# Side-chain replacements in a minibinder against an SgcJ/EcaC family oxidoreductase

The starting design is a helical minibinder that lays its third helix against an SgcJ/EcaC family oxidoreductase from Phyllobacteriaceae.

Target: MATAVQRFVQDPSFEQQAAVRALVKAMQDAFNAKDAAALARNLGEDATWTNAIGLRARGRREIERLARTMMIRNARSFARYDIVDVIAVRPDVCVVNLLQVPTDRDGNEIEEITAAPSYVIAREYDGWKIVAGQNTLVASPEGA

Starting design: EDEDEDEDDDFGAAGAAGDDNLDDIDLELVMKAIPGALKAWKAQKDPKLARRIANYIIQAAIFHGILTAKQARKLDTKEEIEAWLNLLLEKLQ

Folding the sequences together gives this model.
Amino acid sequence: MATAVQRFVQDPSFEQQAAVRALVKAMQDAFNAKDAAALARNLGEDATWTNAIGLRARGRREIERLARTMMIRNARSFARYDIVDVIAVRPDVCVVNLLQVPTDRDGNEIEEITAAPSYVIAREYDGWKIVAGQNTLVASPEGA
Amino acid sequence: EDEDEDEDDDFGAAGAAGDDNLDDIDLELVMKAIPGALKAWKAQKDPKLARRIANYIIQAAIFHGILTAKQARKLDTKEEIEAWLNLLLEKLQ
Repeated sequence: MATAVQRFVQDPSFEQQAAVRALVKAMQDAFNAKDAAALARNLGEDATWTNAIGLRARGRREIERLARTMMIRNARSFARYDIVDVIAVRPDVCVVNLLQVPTDRDGNEIEEITAAPSYVIAREYDGWKIVAGQNTLVASPEGA
Repeated sequence: EDEDEDEDDDFGAAGAAGDDNLDDIDLELVMKAIPGALKAWKAQKDPKLARRIANYIIQAAIFHGILTAKQARKLDTKEEIEAWLNLLLEKLQ
């Protein structure tokens, strides 16, 4: 029951909230369509991505290539991306914490491993882009 | 001709040819996960997590050119994946 002290958390602006929703939806749609090129269009040129076992791709082109490799294995896996937090670090930089909730093709939740990625997004001259991202698998606590 | 713009499942050159700096470190980190994945797979304590980890190892293998997209699509059953993980572990030691 601690009250949070908001040192760097600001209320996200309307522009920031809209950008976050659009980017998360674009990433979700690209994942569900298995469209690595669409996914990569949301990235900054020098973005980095670290997947859940620590493989890191650097640059939009390498991240697209990494995404294509996963899409070979997850062609029948779908997800709903739920926004958990939006942290307005600066007017042109947000951190977005998400859940990737596994679903079937029709969007119904299924009993599979949830992931919890974070994105750092920044406003660039041609729109808001993901400039860094990292994923984490949500492990069952009972097996700990 | 020789066109084939298409290997829709084959990304450009296999792996990051000619690039051996941070990619080498990333491969080593990923491959160290193989023994744990095999243990989780064998114990059947959390088979969904074990399969998810195996898929990331397969992803890394494709990304670094160890496995082609066509080969990766054939790794489907638990037995096929386990056999492949054991073979990969042998080759890296």

One end of helix 3 meets the target's loop residues E111 to I113 and L137, the middle covers N51 to I53, and the far end lies along the target helix bearing R65 to R73. All structures and outcomes here are computed, by scoring predicted interfaces, rather than measured.

Each design is compared with the reference, the best one so far. Replaced residues are the binder's, and the residues they contact are the target's.

## A60I

Binder A60, in helix 3, only grazes target L55. Computed binding is essentially unchanged, and the reference stays. Isoleucine packs against target I53 and L55, but binder F11 loses target R65, which may offset the benefit.

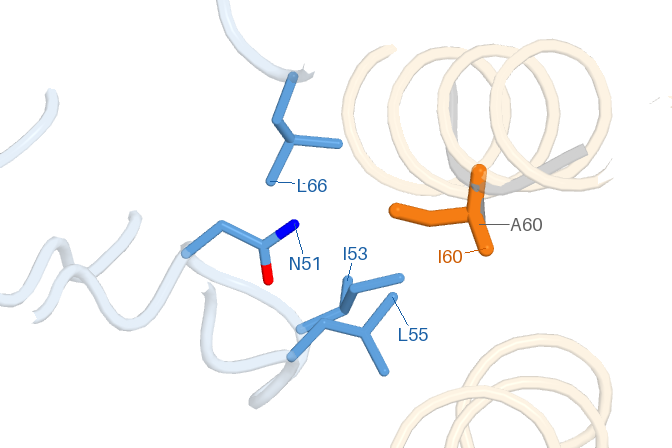
A60I near target I53 and L55, with the old side chain gray, the new one orange and target residues blue. In every panel, a dashed line is a polar contact in that particular model; a bond that most other predictions lack is treated as absent in the text.

## D26G, Q59L, F63K

Loop residue D26 is peripheral. Q59 hydrogen-bonds to target N51 and the L66 backbone, while F63 rests on L55, R65, L66 and T69. The design is inferior by the score and is dropped. It has no reliable pose, but leucine cannot make glutamine's hydrogen bonds, and lysine probably suits a largely nonpolar patch beside an arginine poorly.

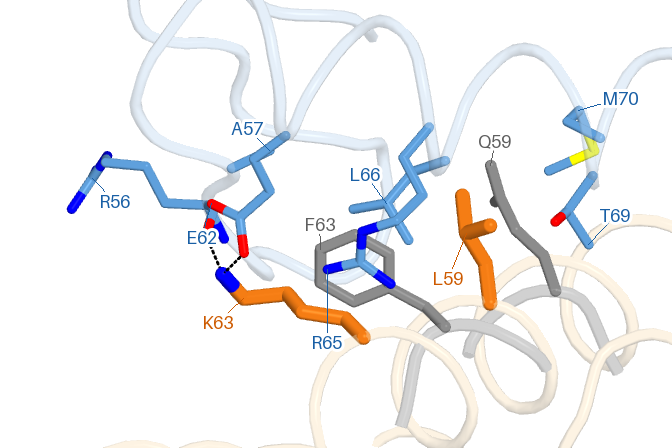
F63K and Q59L with target R65, L66, T69 and M70.

## L49R, R52N, N55H, F63N

Along helix 3, L49 and R52 both meet target I113 and L137, N55 hydrogen-bonds to R73, and F63 covers L66 and its neighbors. A large predicted loss follows, leaving the reference in place. The binder cannot be positioned with confidence, perhaps because both ends of the helix give up nonpolar surface.

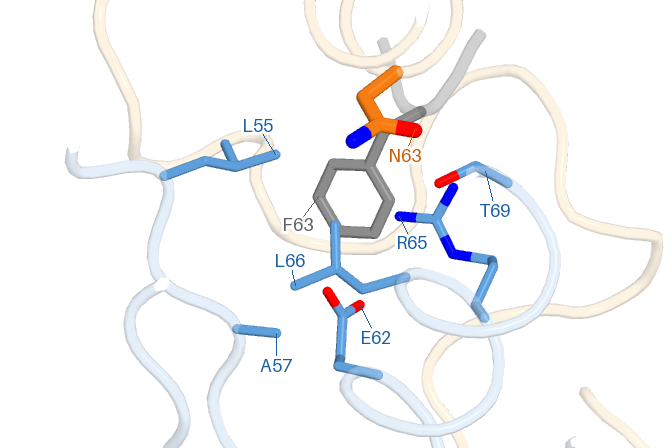
F63N laid onto the earlier pose, near target L55, R65 and L66.

## F11H, L22H, Y56F, I58E

F11, in helix 1, leans on target R65, and loop residue L22 brushes R58. Y56 spans target N51 to I53, M70 and L137, and I58 lies against R73. Computed binding goes down, so none is kept. With an uncertain pose and four replacements, the missing tyrosine hydroxyl cannot be separated from the added polarity elsewhere.

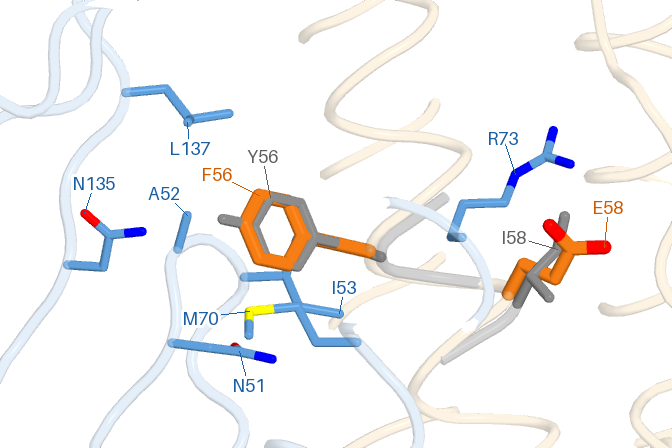
Y56F and I58E with target N51, I53, M70, R73 and L137.

## R52E

R52 hydrogen-bonds to the backbone of target I113 and packs against L137. This single replacement is far inferior by the score and is discarded. No dependable pose emerges. Glutamate is shorter, cannot donate that hydrogen bond, and may be repelled by target E111 and E112.

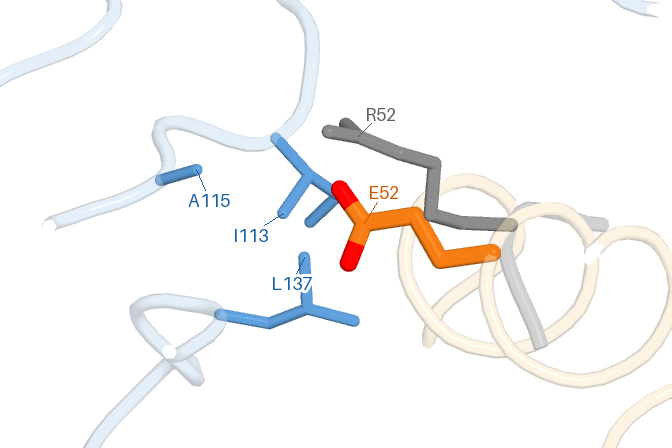
R52E laid onto the earlier pose, beside target I113 and L137.

## R52W, Y56I, I62M, F63Y

All four lie in helix 3: R52 at target I113 and L137, Y56 over N51 to I53, I62 against T69 and I72, and F63 on R65 and L66. The result is a predicted gain, and this becomes the reference.

W52 covers target A52, I113 and L137, suggesting that a broad ring can substitute for arginine's hydrogen bond. M62 extends to target R73 and Y63 hydrogen-bonds to E62, while I56 retains only I53. No one replacement can take the credit.

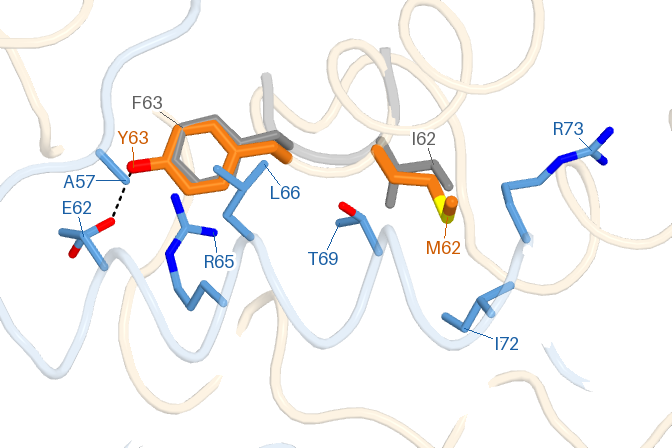
F63Y and I62M with target E62, R65, T69, I72 and R73.

## K48M, L49E, I58K, Y63R

In helix 3, K48 forms a salt bridge and a backbone hydrogen bond with target E111, and L49 now skims I113 and L137. I58 meets target R73, and Y63 sits on R65 and L66. Computed binding falls sharply, and the reference holds. The pose is unresolved, but charge is a plausible cause: the salt bridge goes, and two positive side chains arrive near target arginines.

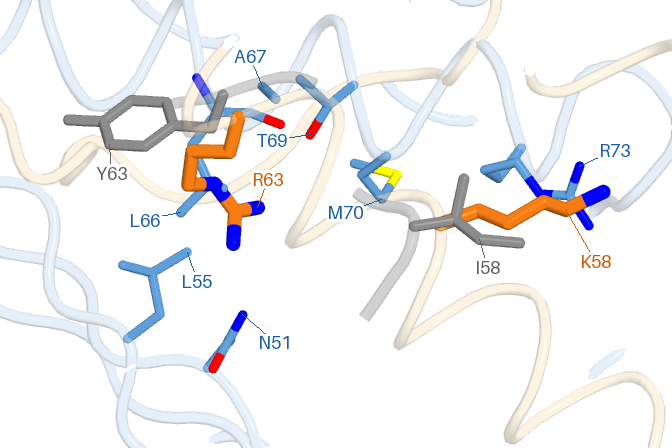
Y63R and I58K laid onto the earlier pose, near target L55, L66 and R73.

## A33V, D46N, I56Y

A33, in helix 2, has no consistent partner, loop residue D46 grazes target S140, and I56 touches only I53. This design is superior by the score and takes over as the reference.

The restored tyrosine again spans target N51 to I53, M70 and L137. N46 hydrogen-bonds to the S140 backbone and packs on G143, while V33 just reaches I53. Fuller central packing and one less negative charge near target E142 could both contribute.

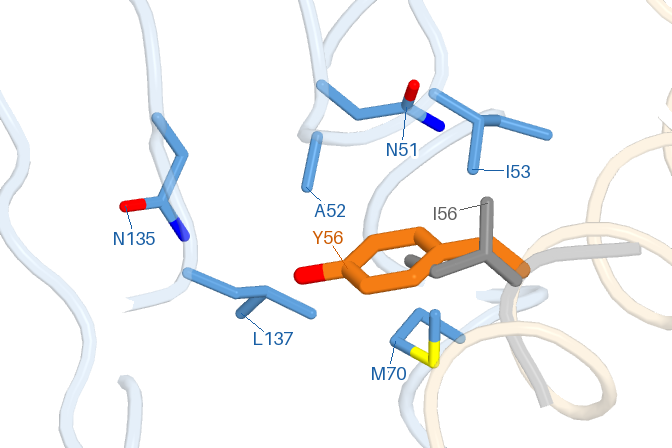
I56Y among target N51, A52, I53, M70 and L137.

## A13Q, L29M, I58Q, Q59T

A13, in helix 1, brushes target R65, and L29, in helix 2, meets G54. I58 packs against target R73, and Q59 bonds to N51 and the L66 backbone. The set gives a predicted loss and is left behind.

Q58 gains a hydrogen bond to target R73, M29 shifts to L55, and Q13 finds no partner. T59 keeps T69 and M70 but loses both hydrogen bonds, probably because it is too short.

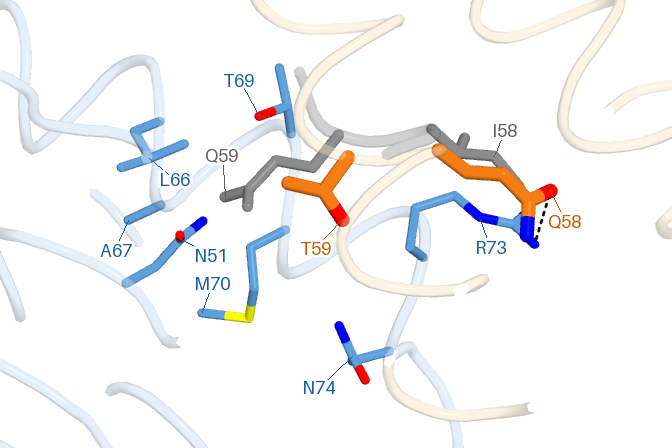
Q59T and I58Q with target N51, L66, T69, M70 and R73.

## K48Y, I58M, R73Y

K48 bonds to the backbone of target E111, and I58 rests on target R73. The binder's own R73, in helix 4, packs against target I72. Computed binding goes down, and the reference is retained.

Y48 lies along target E111 to I113 without the hydrogen bond, M58 keeps its partner, and Y73 hardly reaches I72. Losing lysine's positive charge beside an acidic loop may matter.

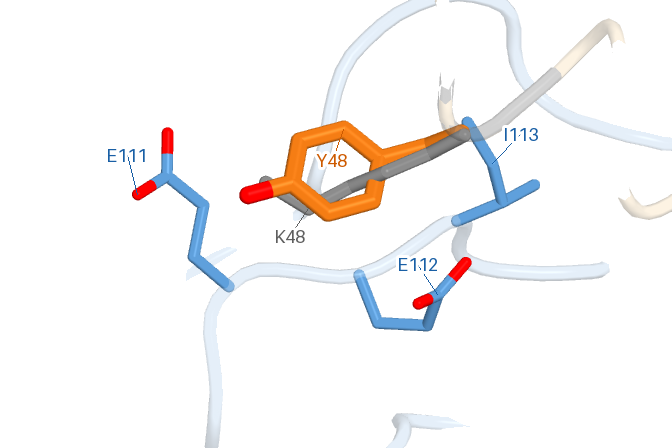
K48Y beside target E111, E112 and I113.

## A14V, R51K, Y56V

A14, in helix 1, skims target R65. In helix 3, R51 sits near the like charge of target R73, and Y56 fills the center. The predicted loss is large, so these are dropped.

V14 packs on target R65, K51 has no lasting contact, and V56 keeps only I53. Lost central packing is the likeliest cause, although isoleucine made the same lone contact in an earlier reference.

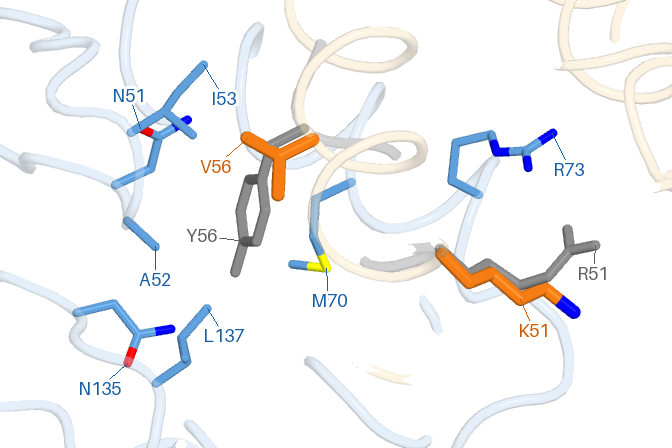
Y56V and R51K with target N51, I53, M70, R73 and L137.

## K48A, N55D, Q59M

These three helix 3 residues all make hydrogen bonds: K48 to target E111, N55 to R73, and Q59 to N51 and L66. By the score the design is far inferior, and it goes no further.

D55 forms a salt bridge with target R73, but A48 touches only I113, and M59 packs without hydrogen bonding. One new charge pair apparently cannot repay those losses.

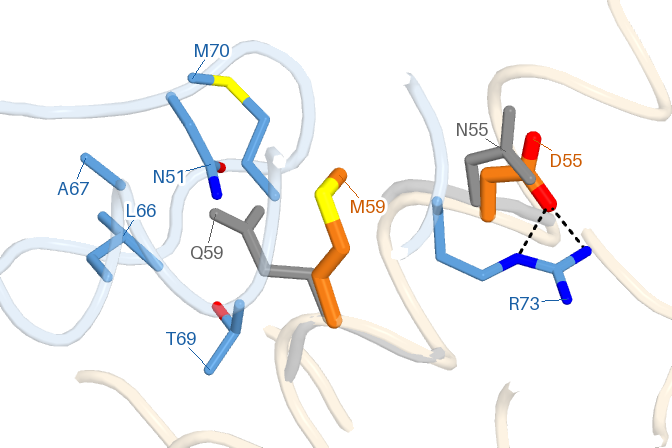
Q59M and N55D near target N51, L66, M70 and R73.

## A40R, Y63F, H64Y

A40, in helix 2, makes no steady contact. Y63 hydrogen-bonds to target E62, and H64, next to it, grazes L55. Computed binding goes up, making this the reference.

R40 reaches the backbone of target A52 with a hydrogen bond, and both F63 and Y64 pack on L55. The hydroxyl at 63 seems dispensable, though the gain belongs to the three together.

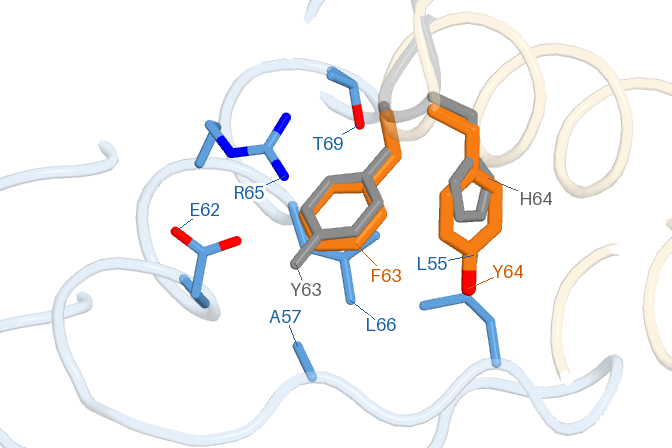
Y63F and H64Y with target L55, E62, R65 and L66.

## I53R

Binder I53, in helix 3, makes only glancing contact with target I53. The score is about level, and isoleucine stays. Arginine finds no regular partner, consistent with a position outside the main interface.

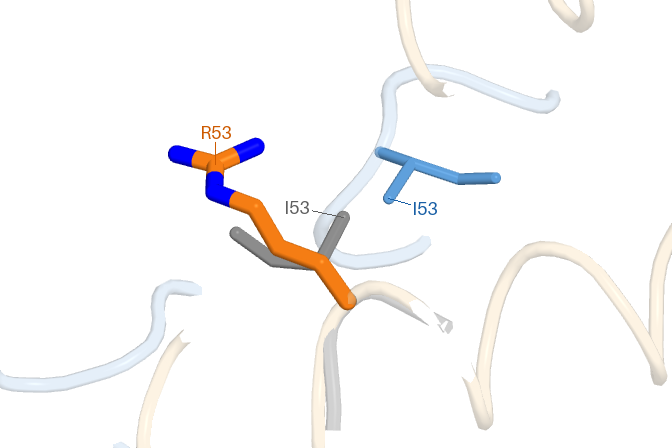
Binder I53R near target I53.

## R51I

In the current reference, R51 forms a salt bridge with target E112. There is no clear predicted gain or loss, so the reference stands. Isoleucine makes no steady contact, implying that this salt bridge contributes little.

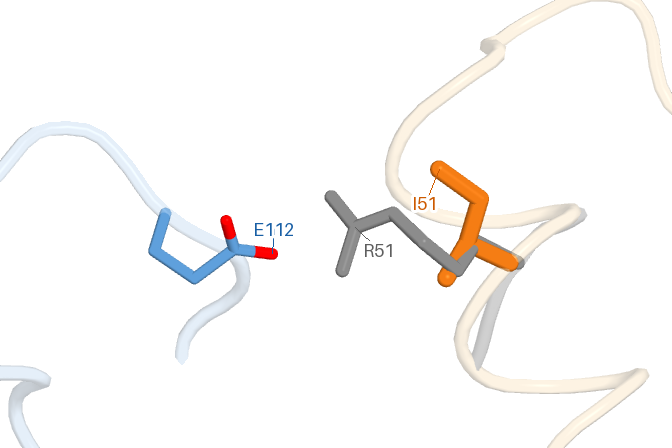
R51I beside target E112.

## A37K, K48W, Q59V, I81W

A37, in helix 2, packs on target I53, and I81, in helix 5, brushes R73. K48 and Q59 hold their hydrogen bonds to target E111, N51 and L66. Computed binding drops steeply, and all four are rejected.

K37 and W81 keep similar contacts. W48 packs on target E111 and P141, and V59 on T69, M70 and R73, but neither hydrogen-bonds, which again may explain the loss.

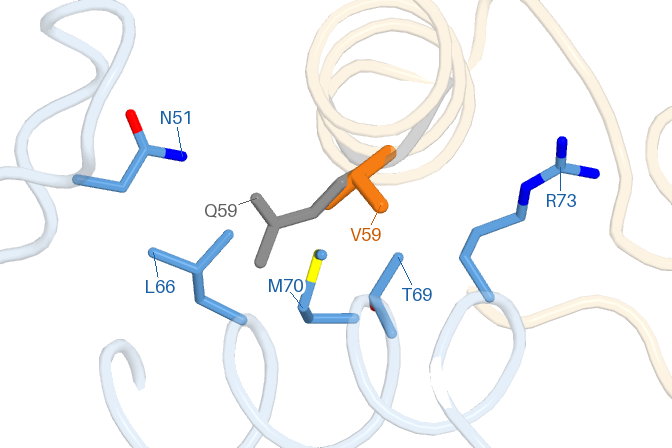
Q59V with target N51, L66, T69, M70 and R73.

## G36P

G36, in helix 2, has no steady contact with the target. Proline proves superior by the score and is kept. It has no target partner either, and the small contact shifts elsewhere do not explain the gain. It may restrict the backbone in a useful way.

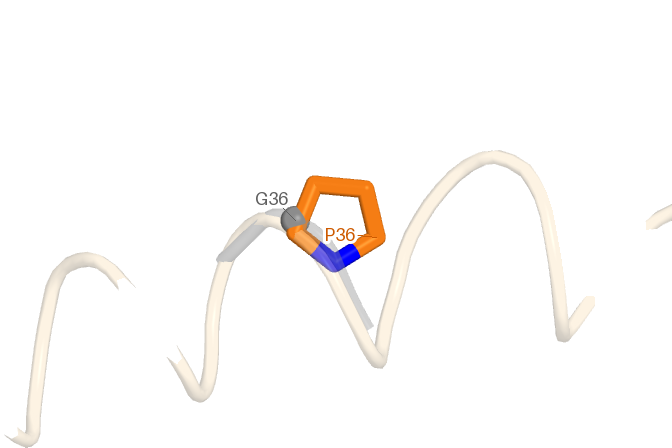
G36P, with no target residue close enough to be drawn.

## The final design

The G36P design is the best overall, far superior to the start by the score, with a confidently predicted interface. It carries A33V, G36P, A40R, D46N, R52W, I62M and H64Y, while Y56 and F63 are back as they began.

Final design: EDEDEDEDDDFGAAGAAGDDNLDDIDLELVMKVIPPALKRWKAQKNPKLARWIANYIIQAAMFYGILTAKQARKLDTKEEIEAWLNLLLEKLQ

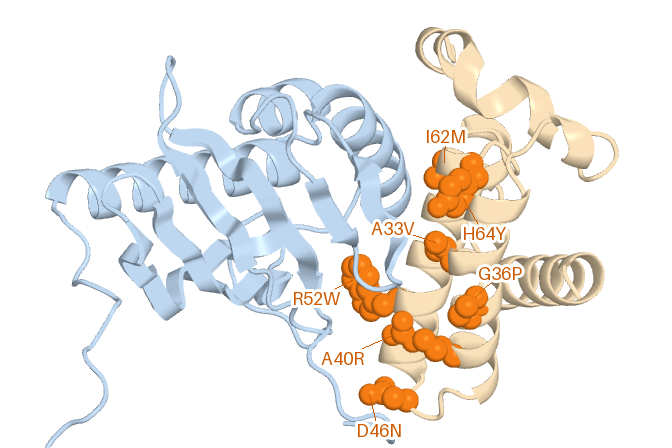
The final complex, with the target pale blue, the binder pale orange and side chains that differ from the start as orange spheres.

## What this target wants

The predictions favor a helix 3 with large side chains at three sites: tryptophan at 52 against target I113, tyrosine at 56 over N51 to I53 and L137, and phenylalanine or tyrosine at 63 on R65 and L66. Binder I58 and M62 add nonpolar packing along the target helix, and N55 hydrogen-bonds to target R73.

They also favor lysine at 48, by the target's acidic loop, and glutamine at 59. Every design replacing either is inferior by the score, though always with other changes, and Q59 shows only packing in the final model. At the edges, the best design has R40 and N46 bonding to target backbone, V33 and Y64 on target L55, and proline at 36, whose predicted gain is seen in isolation.

The clearest thing to avoid is glutamate at 52. Charged or small polar residues at 63 and valine at 56 also accompany predicted losses, while the replacements tried singly at binder 51, 53 and 60 make little difference.